Engineer: The target is a bacterial cupin type-2 domain-containing protein, or one domain of it: MEIIKMDQLKGTERWEGITVKKILKNEDTQVMNLVLQPGDKVPEHSVPVNVFFYIVEGKGTLRIGDEKKVVEAKDIIPCTPNTKMSLQADQGEKFVVLNIKTPSL

The starting design is an 81-residue minibinder: SAEDREIRRMAREALREVTDPRLIEFALDVARDYRRAGEARPFVNYLALADEEDTRDYARAMRRLLDRAAIAAGRPPRSLR

Computed backbone of the complex, before any changes:
């Protein structure tokens, strides 16, 4: 049984302070961990597969298409293929999410 | 439409090694927006969230497509970051 500990992964920095960690990737599933510092933003993007986010820690705002919602730990937010999305951490704490793509890209 | 035929023709050549139909359709959508308005930001941001090793060939193919789309729209070709 493999156990992947997100806090022990180093990751890669994007957009001056956002850490992107590869958690796992196989044909069916790709999981990324995104760690945003207070106020950081993952800018608008889209992908041609189904996505959902799981909020691990903190609070932030997700924009999915034309909808914008505040989300918090334990929330799950689906996003259909080719729908534009962005994420912004609240000012007060880190915002830590999983991004899950099915199938993998 | 004539525009769709032109973009598909450019894509056939530029994306010759790309076999995943989802990635082909994504590239066509990006190329339409880029030809019309010069905007490829969703694609640039997609690459920033992806593993570079996993996307290197697709990124090269897309760059070829976007260069051709820029020329077709009367704009200078540029690689975007």
């Amino acid at each position: 049984m493999e156990i992947i500990k997100m806090d022990q992964l180093k990751g890669t920095e994007r957009w001056e302070g956002i850490t992107v960690k590869k958690i796992l990737k196989n044909e069916d599933t790709q999981v990324m961990n995104l760690v945003l510092q207070p106020g950081d933003k993952v800018p608008e993007h889209s992908v041609p597969v189904n996505v959902f986010f799981y909020i691990v820690e903190g609070k932030g705002t997700l924009r999915i298409g034309d909808e914008k919602k505040v989300v918090e730990a334990k929330d799950i937010i689906p996003c259909t293929p080719n729908t534009k999305m962005s994420l912004q951490a609240d000012q007060g704490e880190k915002f830590v999410v999983l991004n899950i793509k099915t199938p993998s890209l | 439409s004539a525009e769709d035929r032109e973009i598909r023709r450019m894509a056939r050549e530029a994306l010759r090694e790309v076999t995943d139909p989802r990635l082909i359709e994504f590239a066509l959508d990006v190329a339409r927006d880029y030809r019309r308005a010069g905007e490829a930001r969703p694609f640039v941001n997609y690459l920033a969230l992806a593993d570079e090793e996993d996307t290197r060939d697709y990124a090269r193919a897309m760059r070829r497509l976007l260069d051709r789309a820029a020329i077709a729209a009367g704009r200078p070709p540029r690689s975007l970051r």

Where does it sit?

Analyst: Its third helix lies against target Trp15 and the loop from Pro43 to Pro48, with target Lys22 and Lys25 meeting acidic binder residues. Nothing here is measured; every structure and effect is predicted. Each trial is compared with the parent sequence, the best design so far.

Engineer: Binder Arg41, in helix 3, grazes target Glu44. Does Arg41→Trp retain, exceed or fall short of the parent's predicted binding?

Analyst: It falls short, with no reliable pose. Losing a positive charge near Glu44 may matter, though so faint a contact explains little.

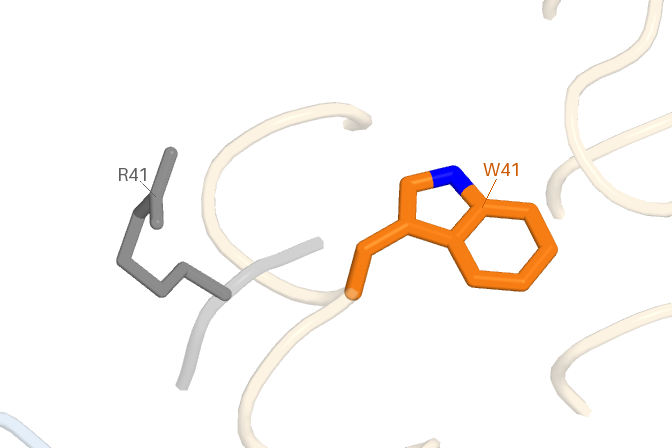
Arg41→Trp, with no target residue near enough to draw; close-ups show old side chains gray, new ones orange and target residues blue. Dashes in these pictures mark polar contacts in a single prediction; the description keeps to bonds found in a majority of the models.

Engineer: Binder Ala48, in the same helix, rests on target Trp15, and its backbone hydrogen-bonds to target Arg14. Does Ala48→Lys sacrifice binding strength?

Analyst: No, predicted strength improves, and Lys48 joins the parent sequence. Both contacts persist; the longer side chain may cover more of the tryptophan ring.

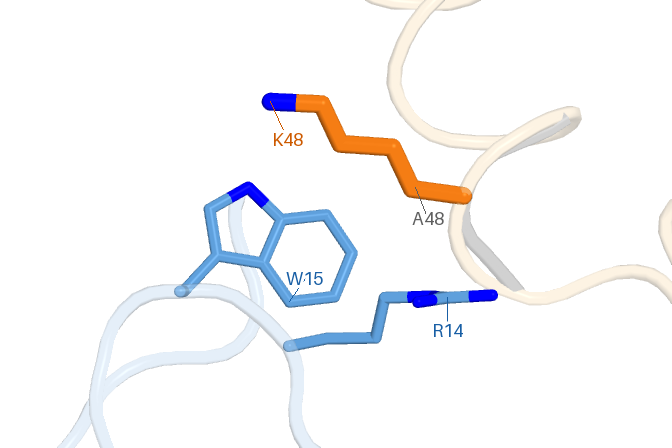
Ala48→Lys with target Arg14 and Trp15.

Engineer: What is the expected outcome of Lys48→Phe, at that spot beside Arg14 and Trp15?

Analyst: Probably much diminished binding. No dependable pose emerges, so contacts cannot explain it.

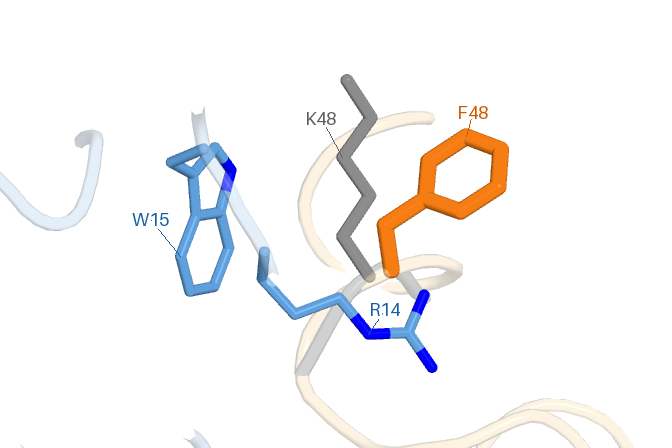
Lys48→Phe with target Arg14 and Trp15.

Engineer: Binder Leu65, in helix 4, has no lasting target contact. Does Leu65→Gln weaken or strengthen the modelled grip?

Analyst: It strengthens it greatly and is carried forward. Gln65 hydrogen-bonds to target Asn82, which leucine's side chain cannot do. The pose shifts: binder Glu17 gains a salt bridge to target Arg14, and binder Pro42 and Tyr46 settle on target His45, while binder Arg22 and Phe26 lose contacts. The new bond may anchor this arrangement.

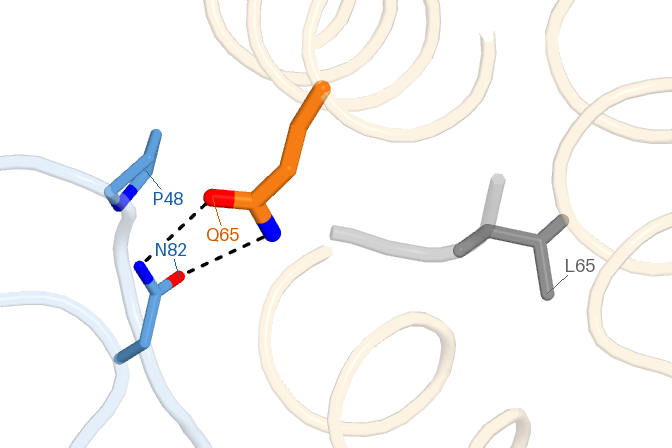
Leu65→Gln with target Pro48 and Asn82.

Engineer: Binder Lys48 still lies on target Trp15. Might Lys48→Met be expected to bind more poorly?

Analyst: Yes, far poorer binding is expected, with no settled pose. A flexible, greasy chain apparently isn't enough here.

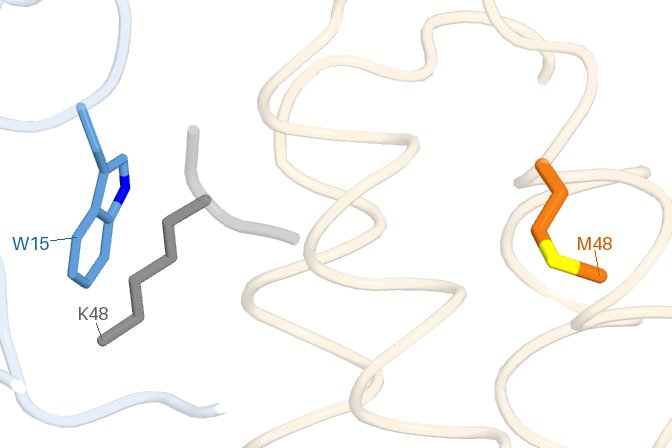
Lys48→Met with target Trp15.

Engineer: Binder Ala61, in helix 4, brushes target Pro48 and Leu105. Is Ala61→Glu predicted to bind more strongly?

Analyst: No, it appears to bind much more weakly. Glu61 and binder Tyr58 both gain contact with Pro48, but a carboxylate probably pays a price for shedding water in such nonpolar surroundings.

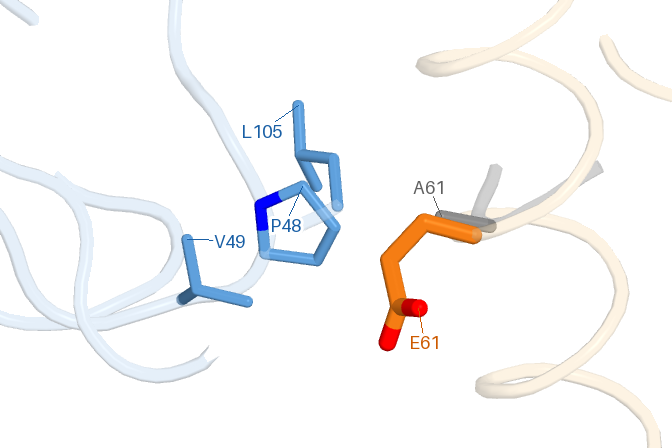
Ala61→Glu with target Pro48, Val49 and Leu105.

Engineer: Binder Ala50, in a loop, hydrogen-bonds through its backbone to target Arg14. How does Ala50→Gly compare in predicted binding?

Analyst: It retains it, and the parent stays. The bond survives, as it needs no side chain. Binder Asn45 gains contact with target Trp15 and binder Tyr46 hydrogen-bonds to target Lys101, while binder Glu53 loses its salt bridge to target Lys22.

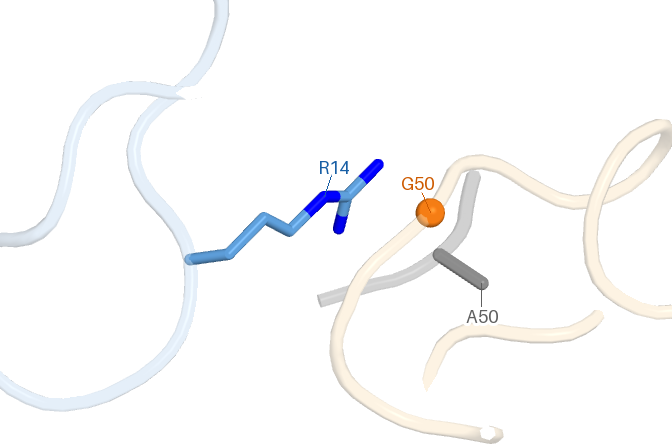
Ala50→Gly with target Arg14.

Engineer: Binder Tyr46, in helix 3, presses against target His45, Val47 and Lys101. Does Tyr46→Asp sacrifice binding strength?

Analyst: Yes, predicted strength falls sharply, and the pose becomes uncertain. A short, charged side chain presumably cannot replace the ring's broad packing surface, even near a lysine.

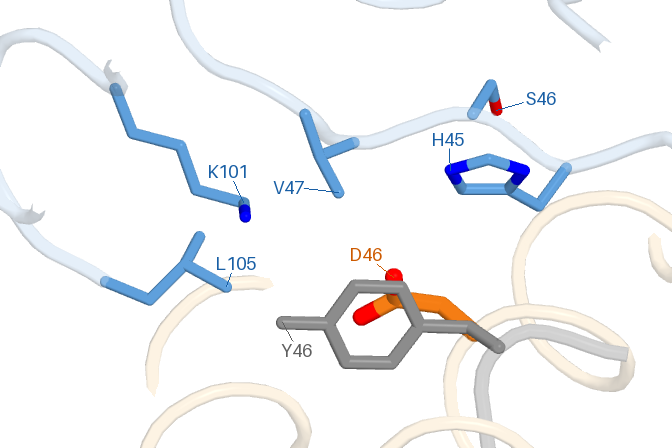
Tyr46→Asp with target His45, Val47 and Lys101.

Engineer: Binder Leu49, in helix 3, touches target Ile18 and Val42. What is expected of Leu49→Met?

Analyst: Probably unchanged binding, so leucine stays. Met49 keeps Val42 and trades Ile18 for Trp15, while binder Tyr46 loses target Lys101. This hydrophobic patch seems to accept either chain.

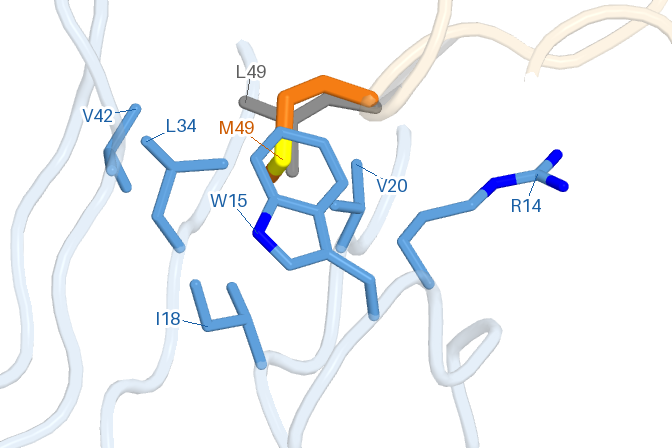
Leu49→Met with target Trp15, Ile18 and Val42.

Engineer: Binder Leu47, also in helix 3, only skims target Arg14. Does Leu47→Gln weaken or strengthen the modelled grip?

Analyst: It weakens it greatly, leaving no trustworthy pose. That marginal contact doesn't explain it; leucine may support the binder's own fold.

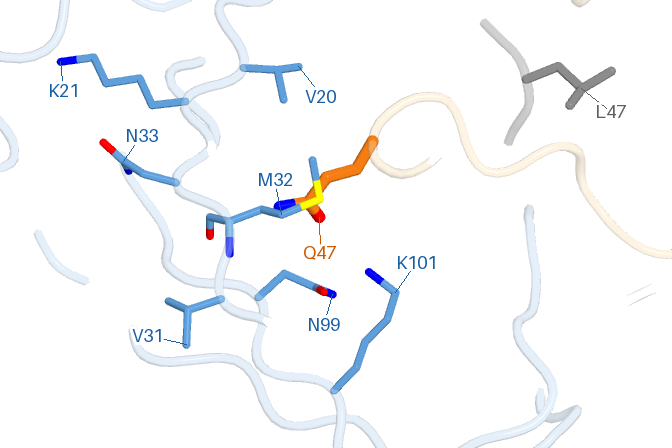
Leu47→Gln with target Val20, Met32 and Lys101.

Engineer: Back to binder Lys48, on target Trp15. Might Lys48→Leu be expected to bind more poorly?

Analyst: Yes, far more poorly, again without a clear pose. As with methionine, hydrophobicity alone seems insufficient.

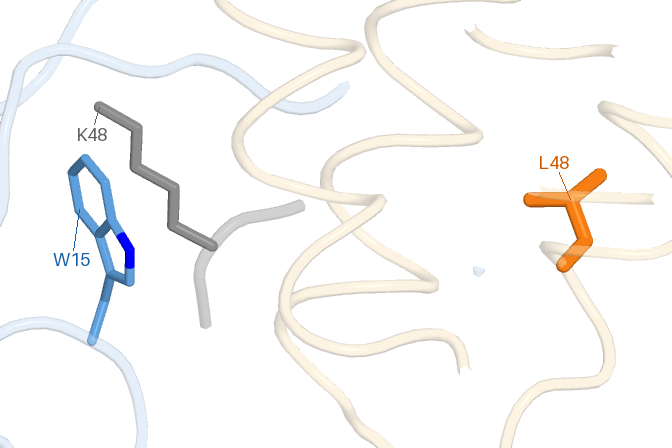
Lys48→Leu with target Trp15.

Engineer: Now that the parent has Gln65, is Lys48→Phe, at that same Trp15 contact, predicted to bind more strongly?

Analyst: Yes, it appears to, and Phe48 enters the parent sequence. It lies against Trp15, where ring-to-ring packing may offer what leucine and methionine cannot. The same mutation fares badly alongside Leu65, so its benefit probably depends on the shifted pose.

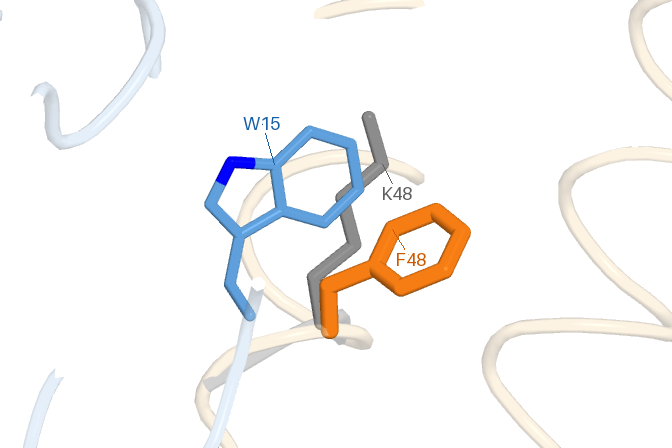
Lys48→Phe with target Trp15.

Engineer: Binder Asn45, in helix 3, touches target Pro43 and hydrogen-bonds to the backbone of target Glu44. Does Asn45→Leu retain, exceed or fall short of the predicted binding?

Analyst: It falls far short. Leu45 finds no stable contact, binder Glu39 and Pro42 lose target Lys84, and binder Tyr46 loses target Lys101. Leucine is similar in size but lacks the amide, so that hydrogen bond probably helps seat the helix.

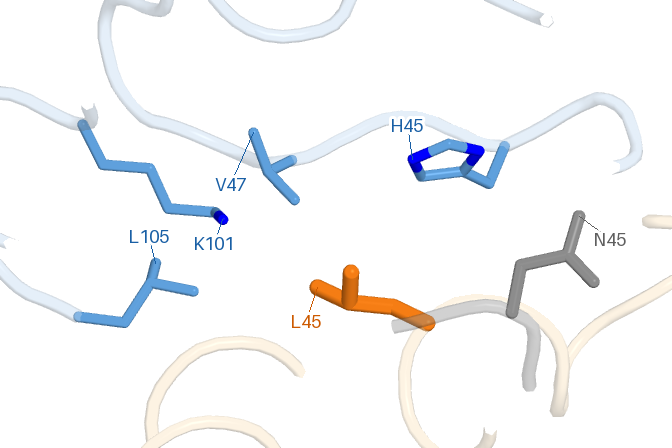
Asn45→Leu with target His45, Val47, Lys101 and Leu105.

Engineer: Binder Pro42, early in helix 3, sits against target His45 and Lys84. Does Pro42→Leu sacrifice binding strength?

Analyst: No, predicted strength is preserved, and the parent stands. Leu42 keeps both contacts and reaches target Glu44, perhaps offsetting the loss of binder Glu39's salt bridge to Lys84.

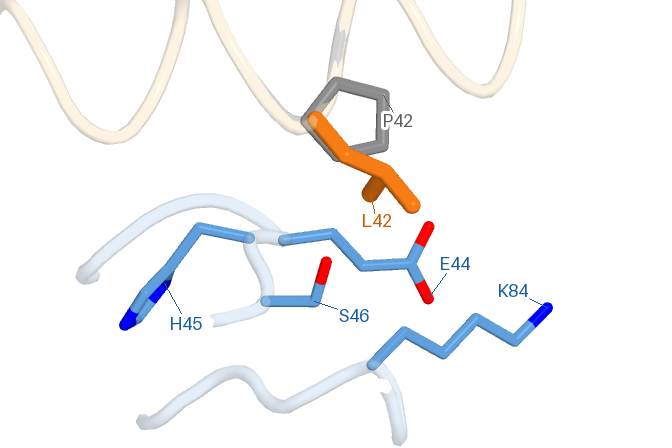
Pro42→Leu with target Glu44, His45 and Lys84.

Engineer: Binder Arg41 still just grazes target Glu44. What is expected of Arg41→Trp in the current parent?

Analyst: Probably much diminished binding. Trp41 hardly reaches Glu44 either, and the pose shifts. Binder Asp54, Ala61 and Gln65 gain contacts, but the binder loses Glu17's salt bridge, Asn45's hydrogen bond and Pro42's contact with target Lys84. Tryptophan fares worse in both backgrounds, perhaps by disturbing how the helix sits.

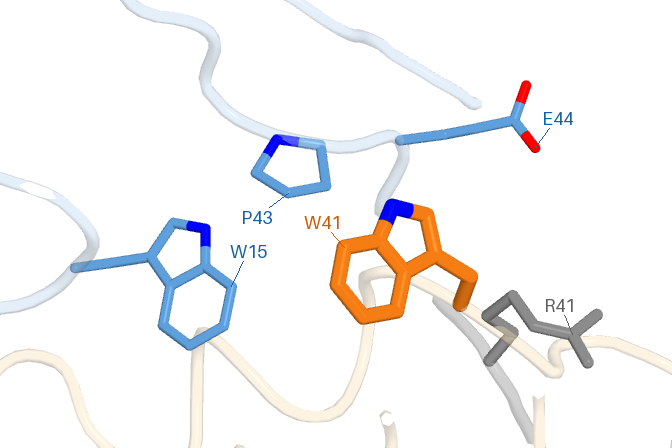
Arg41→Trp with target Trp15, Pro43 and Glu44.

Engineer: Binder Asn45 holds target Pro43 and the Glu44 backbone. Does Asn45→Arg weaken or strengthen the modelled grip?

Analyst: It weakens it greatly. Arg45 hydrogen-bonds to target Ser46 instead but brings its positive charge near target Lys84. Binder Ala61 gains contact with target Leu105, while binder Glu17, Tyr46 and Asp51 lose contacts. Repulsion may contribute, though arginine and leucine both forfeit the Glu44 bond.

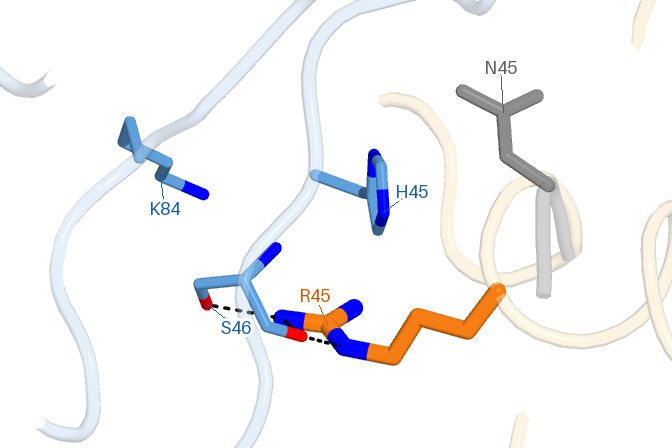
Asn45→Arg with target His45, Ser46 and Lys84.

Engineer: Binder Tyr58, in helix 4, hydrogen-bonds to the backbone of target Ser46 and leans on target Val47 and Leu105. Might Tyr58→Ser be expected to bind more poorly?

Analyst: Yes, much poorer binding is expected, with no convincing pose. Serine keeps a hydroxyl but probably lacks the reach for that bond and the bulk for packing.

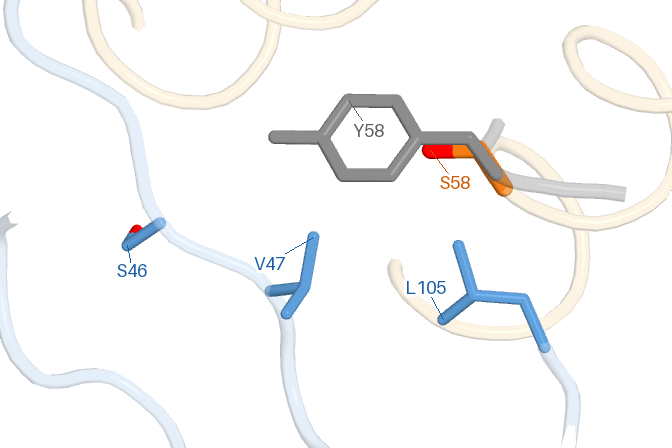
Tyr58→Ser with target Ser46, Val47 and Leu105.

Engineer: Returning to binder Pro42, against target His45 and Lys84, is Pro42→Ser predicted to bind more strongly?

Analyst: No, it appears comparable, so proline stays. Ser42 keeps Lys84 and exchanges the His45 contact for a hydrogen bond to the backbone of target Ser46; binder Glu39 again loses its salt bridge. The position seems open to either polar or nonpolar contacts.

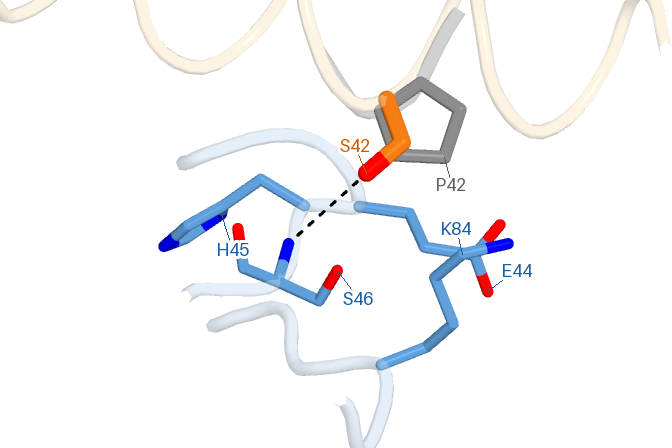
Pro42→Ser with target His45, Ser46 and Lys84.

Engineer: Binder Asp57, in helix 4, forms a salt bridge with target Lys25 and touches target Leu105. How does Asp57→Glu compare in predicted binding?

Analyst: It falls far short, with no reliable pose. The charge is unchanged, so the extra methylene may misplace the carboxylate or crowd Leu105.

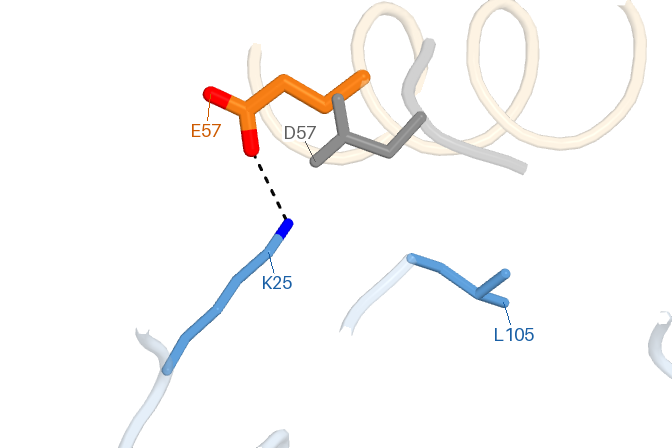
Asp57→Glu with target Lys25 and Leu105.

Engineer: Which design comes out best overall?

Analyst: The one carrying Ala48→Phe + Leu65→Gln, predicted to bind far better than the start, with a confidently modelled interface: SAEDREIRRMAREALREVTDPRLIEFALDVARDYRRAGEARPFVNYLFLADEEDTRDYARAMRRQLDRAAIAAGRPPRSLR

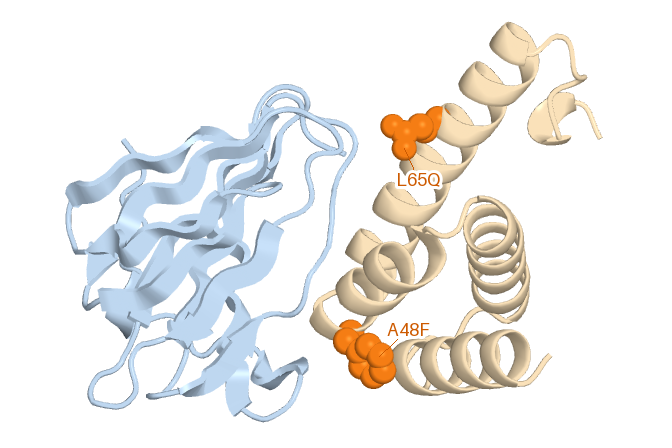
The final complex, with the target pale blue, the binder pale orange and side chains that differ from the start as orange spheres.

Engineer: What does this target want from a binder?

Analyst: The predictions favor Gln65 hydrogen-bonding to target Asn82 and, with that in place, Phe48 against target Trp15. They favor Asn45's compact amide at the target Glu44 backbone, and the large rings of Tyr46 and Tyr58 around target Val47. Asp57 suits target Lys25. Binder Glu17 pairs with target Arg14, Glu39 with Lys84, and Asp51 and Glu53 with Lys22, though these acids are not themselves mutated.

Among binder positions, 42 tolerates leucine or serine, 49 methionine and 50 glycine. The predictions argue against shrinking either tyrosine, lengthening Asp57, or placing tryptophan at 41, leucine or arginine at 45, glutamine at 47, leucine or methionine at 48, or glutamate at 61. Position 48 also suggests that a rejected mutation deserves another look once the pose shifts.